# Designing a minibinder for the edge of SixA

The surface this binder covers has three parts: an exposed β-strand, a nearby loop carrying a phenylalanine and an arginine, and the C-terminal tail. They belong to the phosphohistidine phosphatase SixA from a Desulfurococcaceae archaeon.

Target sequence: MLIALMRHGEAEPKKPGVSDDERSLTQDGRLQVIKVASVLGLKPRYVVSSPLKRALETAEIVAGILGVSEVLQRDELLPEYFSLDNLRHLLNSMSLDNKDVVMLVGHSPSLEEVIQELLGGFRIYLSPGALACLEVRYPDLSNSSLKLYLRPELIK

Starting binder, 89 residues: SEDDEEILIYAMSFPFENGGKKNTLLAVFKDPVSLGKKIKDLSKEEKEALLAYLEDVYDVFSDIFEENNAEEALKQLEEQYEKLKEKIQ

Predicted starting complex, target first:
């Protein structure tokens, strides 16, 4: 199966009196996400997001461009919870098979850490709005390979 | 998406091995200047813009391979990049 792991677009900085959970995408953050989604050429069955506002806004933009009707919110994608075990838990809850495509919107560095584990120690960086698409063997996520890597700053 | 003589959406594919497994880094670029044109039909200015973009892609992927000590992948990246430059020039 294919999993597309996307870092949320650039978010507004932390400010006194504003909850971290409520930080929105900047205008540049929205443009980063639009660029990547517009060239992606994947049709995910599901778009799943961290419940944090910046991730959910990212996922809603992607879903709109790709024609996916609903964004699912999952706590497994939160920065403090995203791990290889929680990725397996999330995917096993969705009645998937090896031909499905799922998009997951989350956070740095937890996305890169799980990608590194899946790729046997190979490290990549995800800039805001960047995406890595991995082919994985469902359900145990063995035998993973990197199929696509997009950074919005490389898309003209 | 058509063959390279008819397509403006262009992708660079860089196969590499990691842990005995074959992987592929794929860069997809969409150049508005070259959209809807064949490579042979690009103006000099359009070819220069495309070459500058491909250099930026090469630099990002070479940094990834260097950071991972992926020497054979870096060599293959350079070979593919040089072939692609010749095709555009």
């Amino acid at each position: 199966m294919l999993i597309a792991l996307m870092r949320h677009g650039e978010a507004e900085p932390k400010k006194p009196g504003v909850s971290d959970d409520e930080r929105s995408l900047t205008q540049d953050g929205r443009l980063q996400v639009i660029k990547v989604a517009s060239v992606l050429g994947l049709k995910p069955r599901y778009v799943v997001s961290s419940p944090l506002k910046r991730a959910l806004e990212t996922a809603e933009i992607v879903a709109g461009i790709l024609g996916v009707s609903e964004v699912l919110q999952r706590d497994e994608l939160l920065p403090e919870y995203f791990s290889l075990d929680n990725l397996r838990h999330l995917l096993n809850s969705m009645s998937l098979d090896n031909k499905d495509v799922v998009m997951l919107v989350g956070h740095s560095p937890s996305l890169e850490e799980v990608i590194q584990e899946l790729l046997g120690g190979f490290r990549i960086y995800l800039s805001p709005g960047a995406l890595a698409c991995l082919e994985v063997r469902y359900p145990d996520l063995s035998n993973s390979s990197l199929k696509l890597y997009l950074r919005p700053e490389l898309i003209k | 998406s058509e063959d390279d003589e008819e397509i403006l959406i262009y992708a660079m594919s860089f196969p590499f091995e990691n842990g005995g497994k074959k992987n592929t880094l794929l860069a997809v670029f969409k150049d508005p200047v070259s959209l809807g044109k064949k490579i042979k039909d690009l103006s000099k200015e359009e070819k220069e813009a495309l070459l500058a973009y491909l250099e930026d892609v090469y630099d990002v992927f070479s940094d990834i391979f260097e950071e991972n000590n992926a020497e054979e992948a870096l060599k293959q990246l350079e070979e593919q990049y040089e072939k692609l430059k010749e095709k555009i020039q």

The binder lays its second strand along the target's strand, while its second helix reaches across the loop and tail. Val39 and all residues numbered above 100 are the target's; the rest are the binder's. Every structure and binding outcome here is a computed prediction, not a measurement. Each candidate is built on, and compared with, the best design so far: the current lead.

## The helix and the target's tail

The first candidate combines p.Asp56Glu and p.Ile64Pro in the second helix. Asp56 forms a salt bridge with Lys156, and Ile64 rests against Phe122 and Tyr149. It underperforms in silico. Glu56 keeps the bridge, but Pro64 loses Tyr149, and proline may also strain the helix.

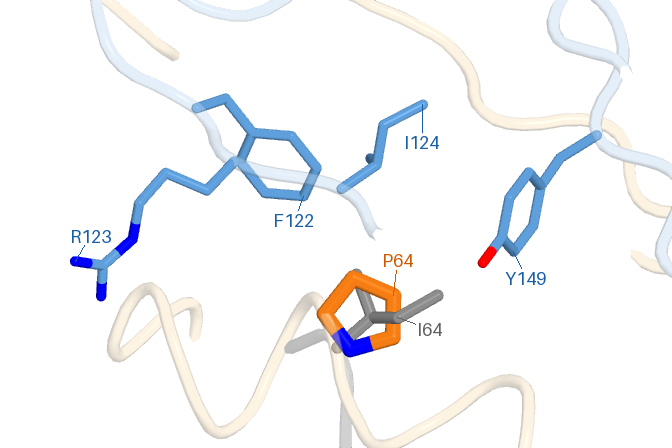
The p.Ile64Pro edit near Phe122 and Tyr149, with the old side chain gray, the new one orange and target residues blue. In every panel, a dashed line is a polar contact in that particular model; the text follows the consensus of the predictions, so the two can differ.

Next come p.Asn18Tyr, p.Ala27Gln and p.Phe29His. Asn18 touches Phe122 and hydrogen-bonds to the Leu119 backbone, Ala27 grazes Tyr149, and Phe29 has no steady partner. The trio outperforms in silico and becomes the current lead. Tyr18 covers Gly121 and Phe122, and His29 meets Lys156. Gln27 lies against Leu150 and Leu154 and bonds to the Arg151 backbone. The wider coverage probably helps, though no single edit can take the credit.

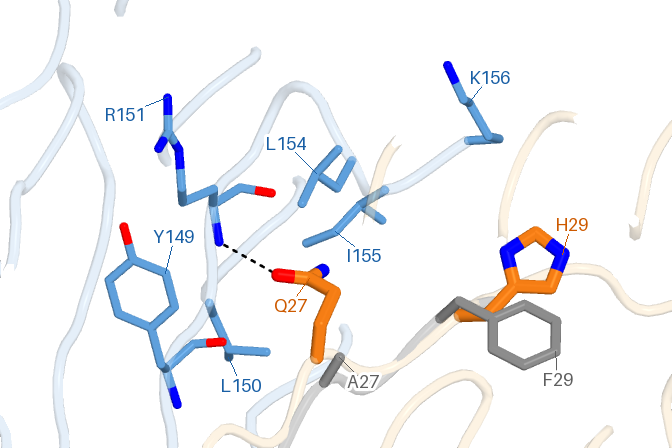
The p.Ala27Gln and p.Phe29His edits beside Leu150, Arg151, Leu154 and Lys156.

## Along the paired strands

Thr24 pairs backbone to backbone with Leu146. Editing it and the new glutamine, with p.Thr24Asp and p.Gln27Glu, gives a candidate that underperforms badly in silico. The pairing survives, but Glu27 loses the Arg151 bond and His29 leaves Lys156. Glutamate lacks glutamine's hydrogen-bond donor, and its charge may sit poorly among leucines.

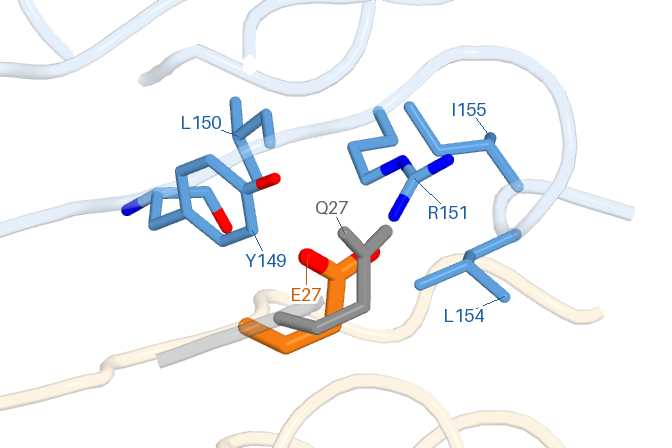
The p.Gln27Glu edit next to Leu150, Arg151 and Leu154.

Asn23 touches Leu146 and bonds to its backbone. A candidate pairing p.Asn23Arg with p.Ile64Leu, at the helix's contact with Phe122 and Tyr149, underperforms by a wide margin in silico. Arg23 abandons Leu146 for the backbones of Leu119 and Ser144, while Leu64 trades Phe122 for Ile124. The original partners may matter more than the new ones.

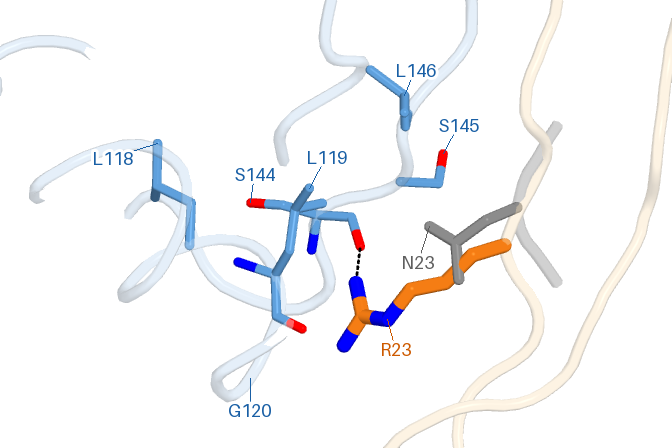
The p.Asn23Arg edit among Leu119, Ser144 and Leu146.

The same asparagine changes in p.Asn23His, alongside p.Val57Thr at a residue that only brushes Leu154. This candidate outperforms in silico, and both edits carry forward. His23 keeps the Leu146 bond and lies against Ser145 too, while Leu25 gains contact with Leu146. Thr57 stays peripheral, so the compact, hydrogen-bonding ring is the likelier contributor.

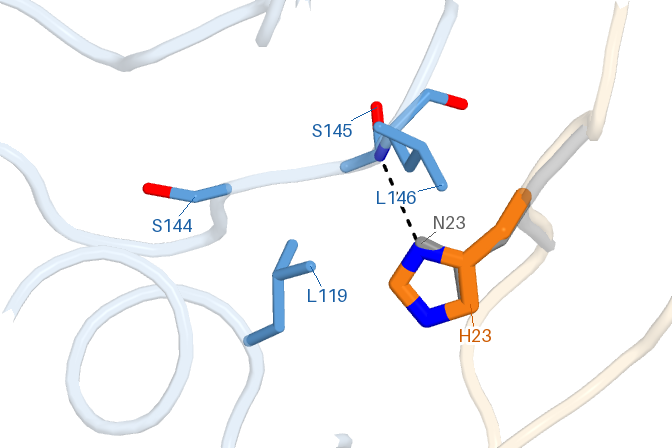
The p.Asn23His edit beside Ser145 and Leu146.

Lys21 hydrogen-bonds to Asn143 and touches Ser144, whereas Leu8 has no steady target contact. With p.Leu8Val and p.Lys21Arg, the design underperforms in silico. Arg21 bonds instead to the Leu118 and Ser144 backbones, and Tyr18 slips off Gly121. These shifts do not show which edit is responsible.

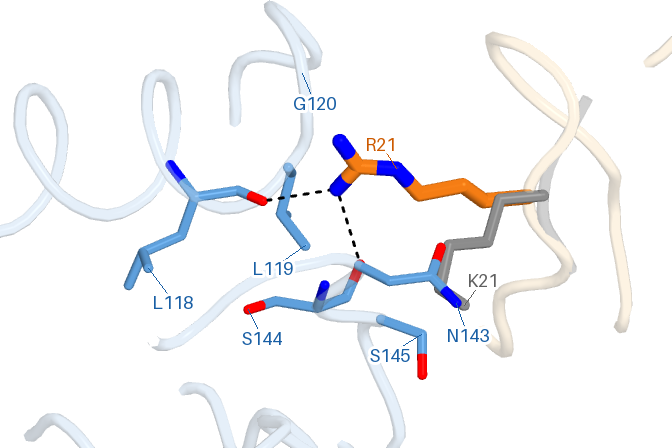
The p.Lys21Arg edit near Leu118, Asn143 and Ser144.

## Around the phenylalanine loop

The edits p.Tyr18Ala, p.Val60Leu and p.Glu67Lys replace the ring over Gly121 and Phe122, a valine against Arg151 and Leu154, and the salt-bridge partner of Arg123. The result heavily underperforms in silico. Leu60 adds Tyr149, but Ala18 loses Gly121 and Lys67 has no steady contact. Putting a positive charge opposite arginine is a plausible cost.

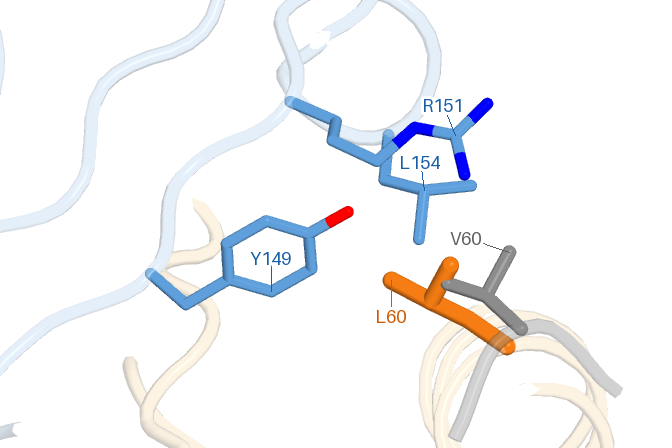
The p.Val60Leu edit facing Tyr149, Arg151 and Leu154.

Phe16 leans on Phe122, and Val28 on Val39 and Leu150. Asn68 touches Phe122 and bonds to the Arg123 backbone. Together, p.Phe16Lys, p.Val28Trp and p.Asn68Gln underperform severely in silico, with no reliable binding arrangement predicted. Lost aromatic contact or crowding by tryptophan could be responsible, but there are no contacts to check.

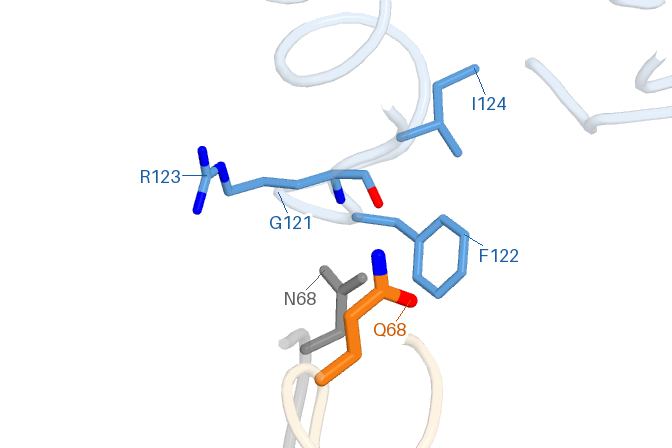
The p.Asn68Gln edit near Phe122 and Arg123, with the variant overlaid on the earlier design's pose.

The next candidate carries p.Tyr18Phe, over Gly121 and Phe122, and p.Val60Met, against Arg151 and Leu154. In silico, it underperforms. Phe18 keeps both partners and Met60 adds Tyr149, so the contacts leave the decline unexplained.

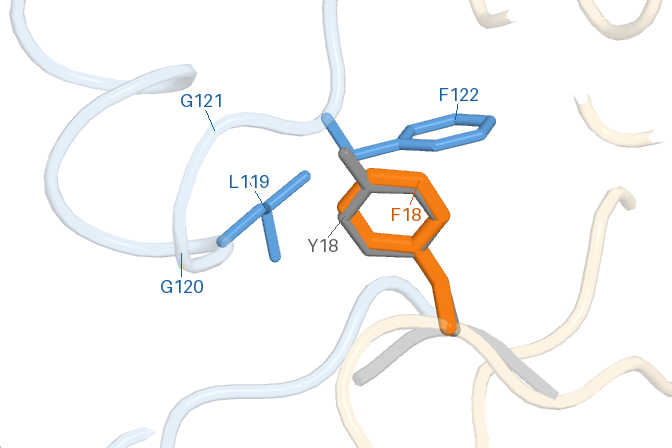
The p.Tyr18Phe edit beside Gly121 and Phe122.

## The two ends of the binder's strand

The edit p.Lys21His alters the contact with Asn143 and Ser144, while p.His29Val and p.Asp56Ile change residues that now only skim the tail. The combination underperforms in silico. Val29 gains a backbone bond with Lys156, and Ile56 stays marginal. His21 still bonds to Asn143 but loses its backbone and Ser144, perhaps for lack of reach.

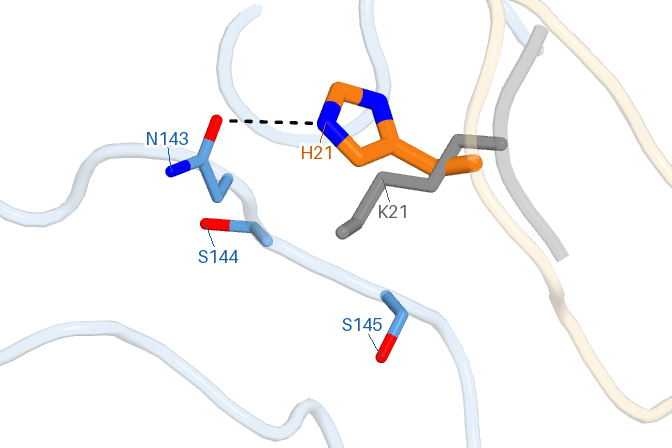
The p.Lys21His edit next to Asn143 and Ser144.

Another candidate replaces that lysine through p.Lys21Arg and adds p.Ala70Phe at a loop residue with no steady target contact. It outperforms in silico and takes over as the current lead. Arg21 again bonds to the Leu118 and Ser144 backbones, while Phe70 just grazes Phe122. The same arginine appeared in an underperforming candidate, so the accompanying edit evidently matters.

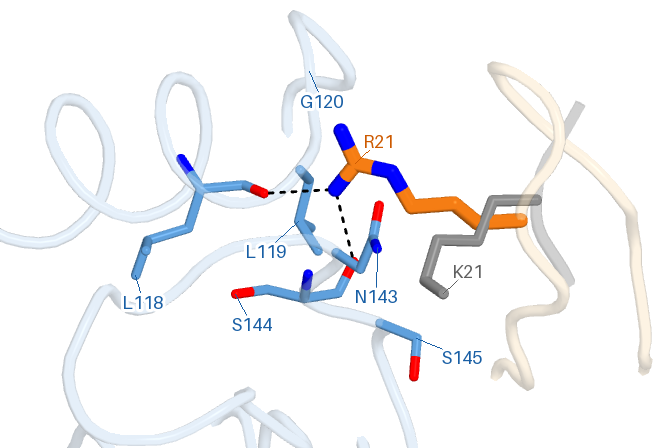
The p.Lys21Arg edit with Leu118, Asn143 and Ser144.

## The nonpolar center and its borders

Leu25 sits against Leu146 and Tyr149, and Phe65 against Phe122. Making both polar, with p.Leu25Asn and p.Phe65Asp, yields a design that underperforms drastically in silico. No trustworthy complex emerges, possibly because burying an amide and a charge against nonpolar side chains is costly.

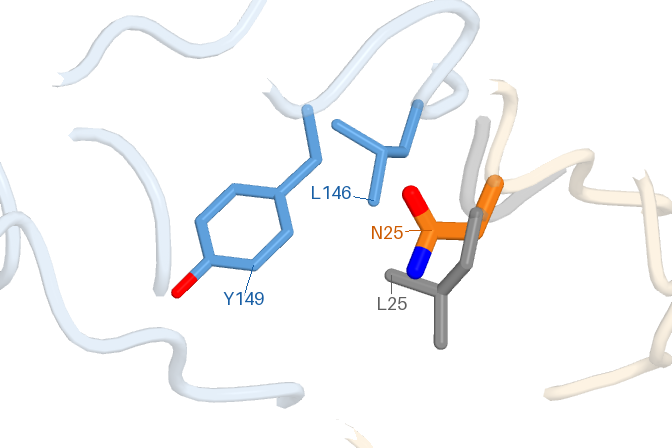
The p.Leu25Asn edit near Leu146 and Tyr149.

In the helix, p.Tyr53Ile changes a contact with Lys156, and p.Ile64Gln changes the residue spanning Phe122 and Tyr149. This pair underperforms in silico. Ile53 still reaches Lys156. Gln64 keeps Tyr149 and bonds to the Tyr125 backbone, which may not repay its loss of Phe122.

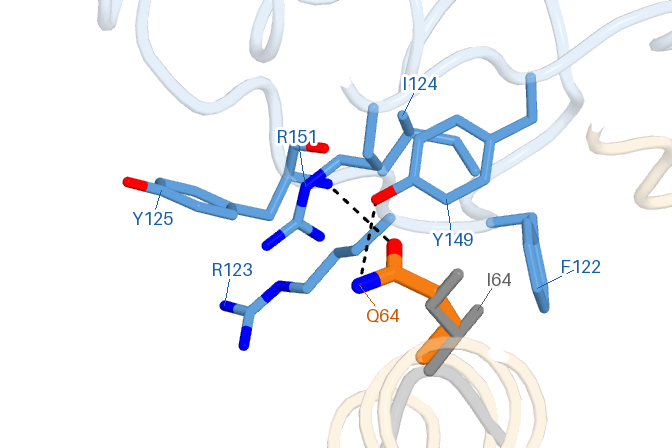
The p.Ile64Gln edit among Phe122, Tyr125 and Tyr149.

Leu26 touches Leu148 and pairs with the Tyr149 backbone, Gln27 bonds to the Arg151 backbone, and His29 now pairs with Lys156. A candidate with p.Leu26Phe, p.Gln27Ala and p.His29Phe underperforms sharply in silico. All three hydrogen bonds disappear, suggesting that this stretch loosens from the target.

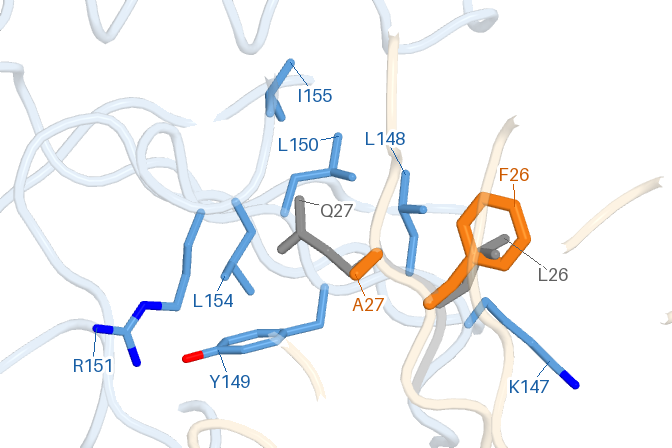
The p.Leu26Phe and p.Gln27Ala edits along Leu148, Tyr149 and Arg151.

The edit p.Gln27Arg revisits the site by Leu150, Arg151 and Leu154, joined by p.Asp31Ser at a faint contact with Val39. In silico, the candidate greatly underperforms, and its placement is uncertain. A long, positive side chain may fit poorly between leucines and another arginine.

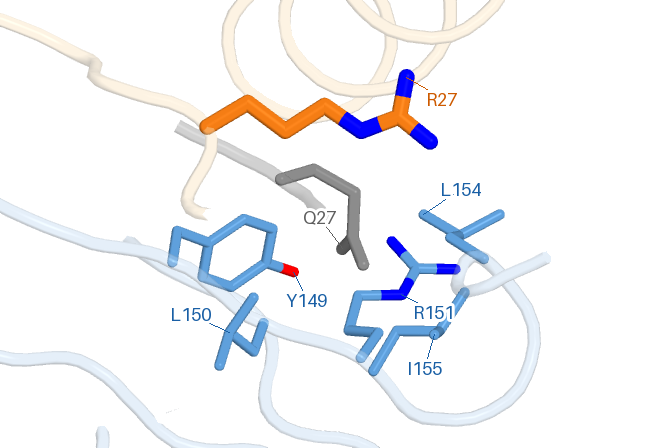
The p.Gln27Arg edit near Leu150, Arg151 and Leu154.

Asp56, again bridging to Lys156, and Ile64, spanning both target rings, change in p.Asp56Gly and p.Ile64Thr. The design underperforms in silico. Gly56 loses the bridge, and Thr64 loses Tyr149. Every replacement for Ile64 has dropped one of the rings, suggesting that isoleucine's shape suits the gap.

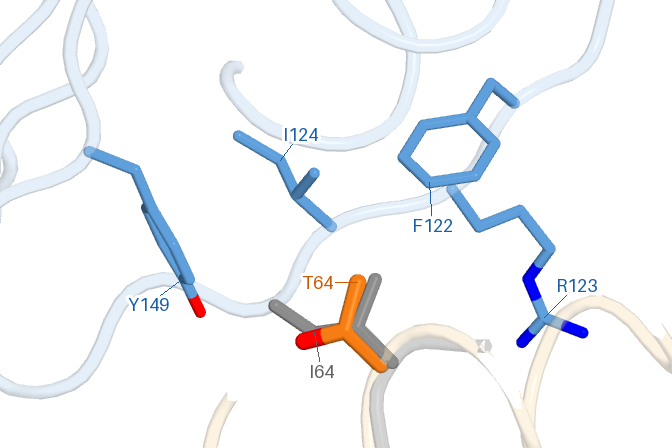
The p.Ile64Thr edit beside Phe122 and Tyr149.

Next, p.Tyr18Met, p.Leu26Trp and p.Tyr53Asp alter the contacts with Gly121 and Phe122, with Leu148 and Tyr149, and with Lys156, respectively. They underperform by a large margin in silico. Met18 keeps only Phe122, and Asp53 has no steady partner. Trp26 shifts to Lys147 and loses the backbone pairing, as phenylalanine did, so large rings may disturb the strand.

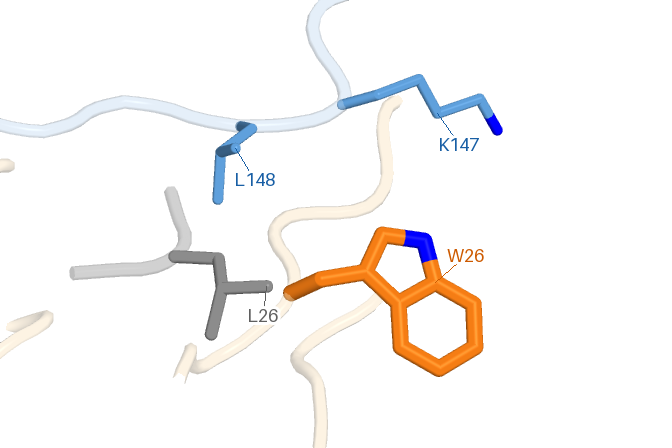
The p.Leu26Trp edit by Lys147 and Leu148.

The edits p.Leu26Ile, over Leu148, and p.Val60Phe, against Arg151 and Leu154, keep both sites nonpolar. The candidate underperforms dramatically in silico, without a dependable predicted complex. Either altered branching or added bulk could spoil the fit.

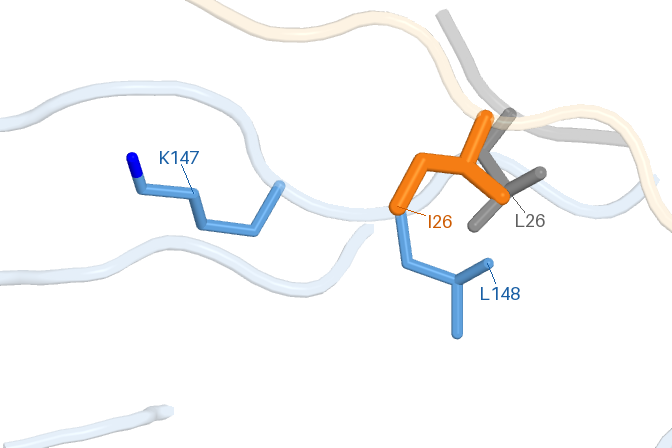
The p.Leu26Ile edit near Lys147 and Leu148.

## What this surface wants

The best design carries p.Asn18Tyr, p.Lys21Arg, p.Asn23His, p.Ala27Gln, p.Phe29His, p.Val57Thr and p.Ala70Phe. It far outperforms the start in silico, with a confidently predicted interface.

Its sequence: SEDDEEILIYAMSFPFEYGGRKHTLLQVHKDPVSLGKKIKDLSKEEKEALLAYLEDTYDVFSDIFEENNFEEALKQLEEQYEKLKEKIQ

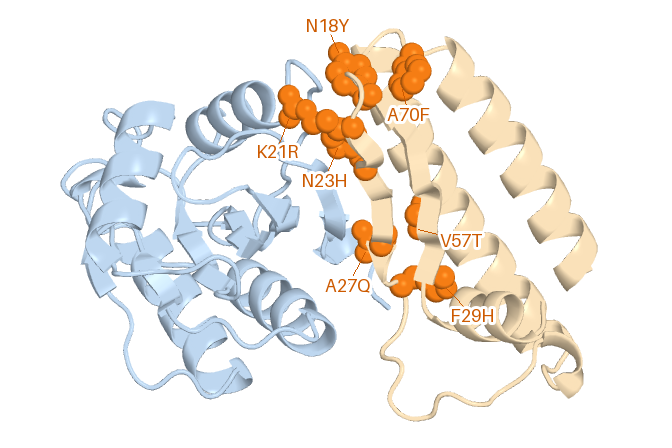
The whole final complex, with the target pale blue, the binder pale orange and side chains that differ from the start as orange spheres.

The predictions favor an intact strand pairing, with binder positions 24 and 26 bonded to the Leu146 and Tyr149 backbones, and nonpolar Leu25, Leu26 and Val28 alongside. Neutral hydrogen-bonding side chains, His23 and Gln27, suit the flanks, and a long basic residue suits position 21.

Around the target's Phe122, they favor aromatic residues at 16, 18 and 65, Asn68 at the loop backbone, and Ile64 reaching across to Tyr149. Acidic Glu67 and Asp56 complement Arg123 and Lys156.

Because edits came in groups, the cautions are inferences. The predictions disfavor charge at 27, large rings at 26, anything bulkier than valine at 60, polar replacements in the nonpolar center, and substitutions at 64 that give up either target ring.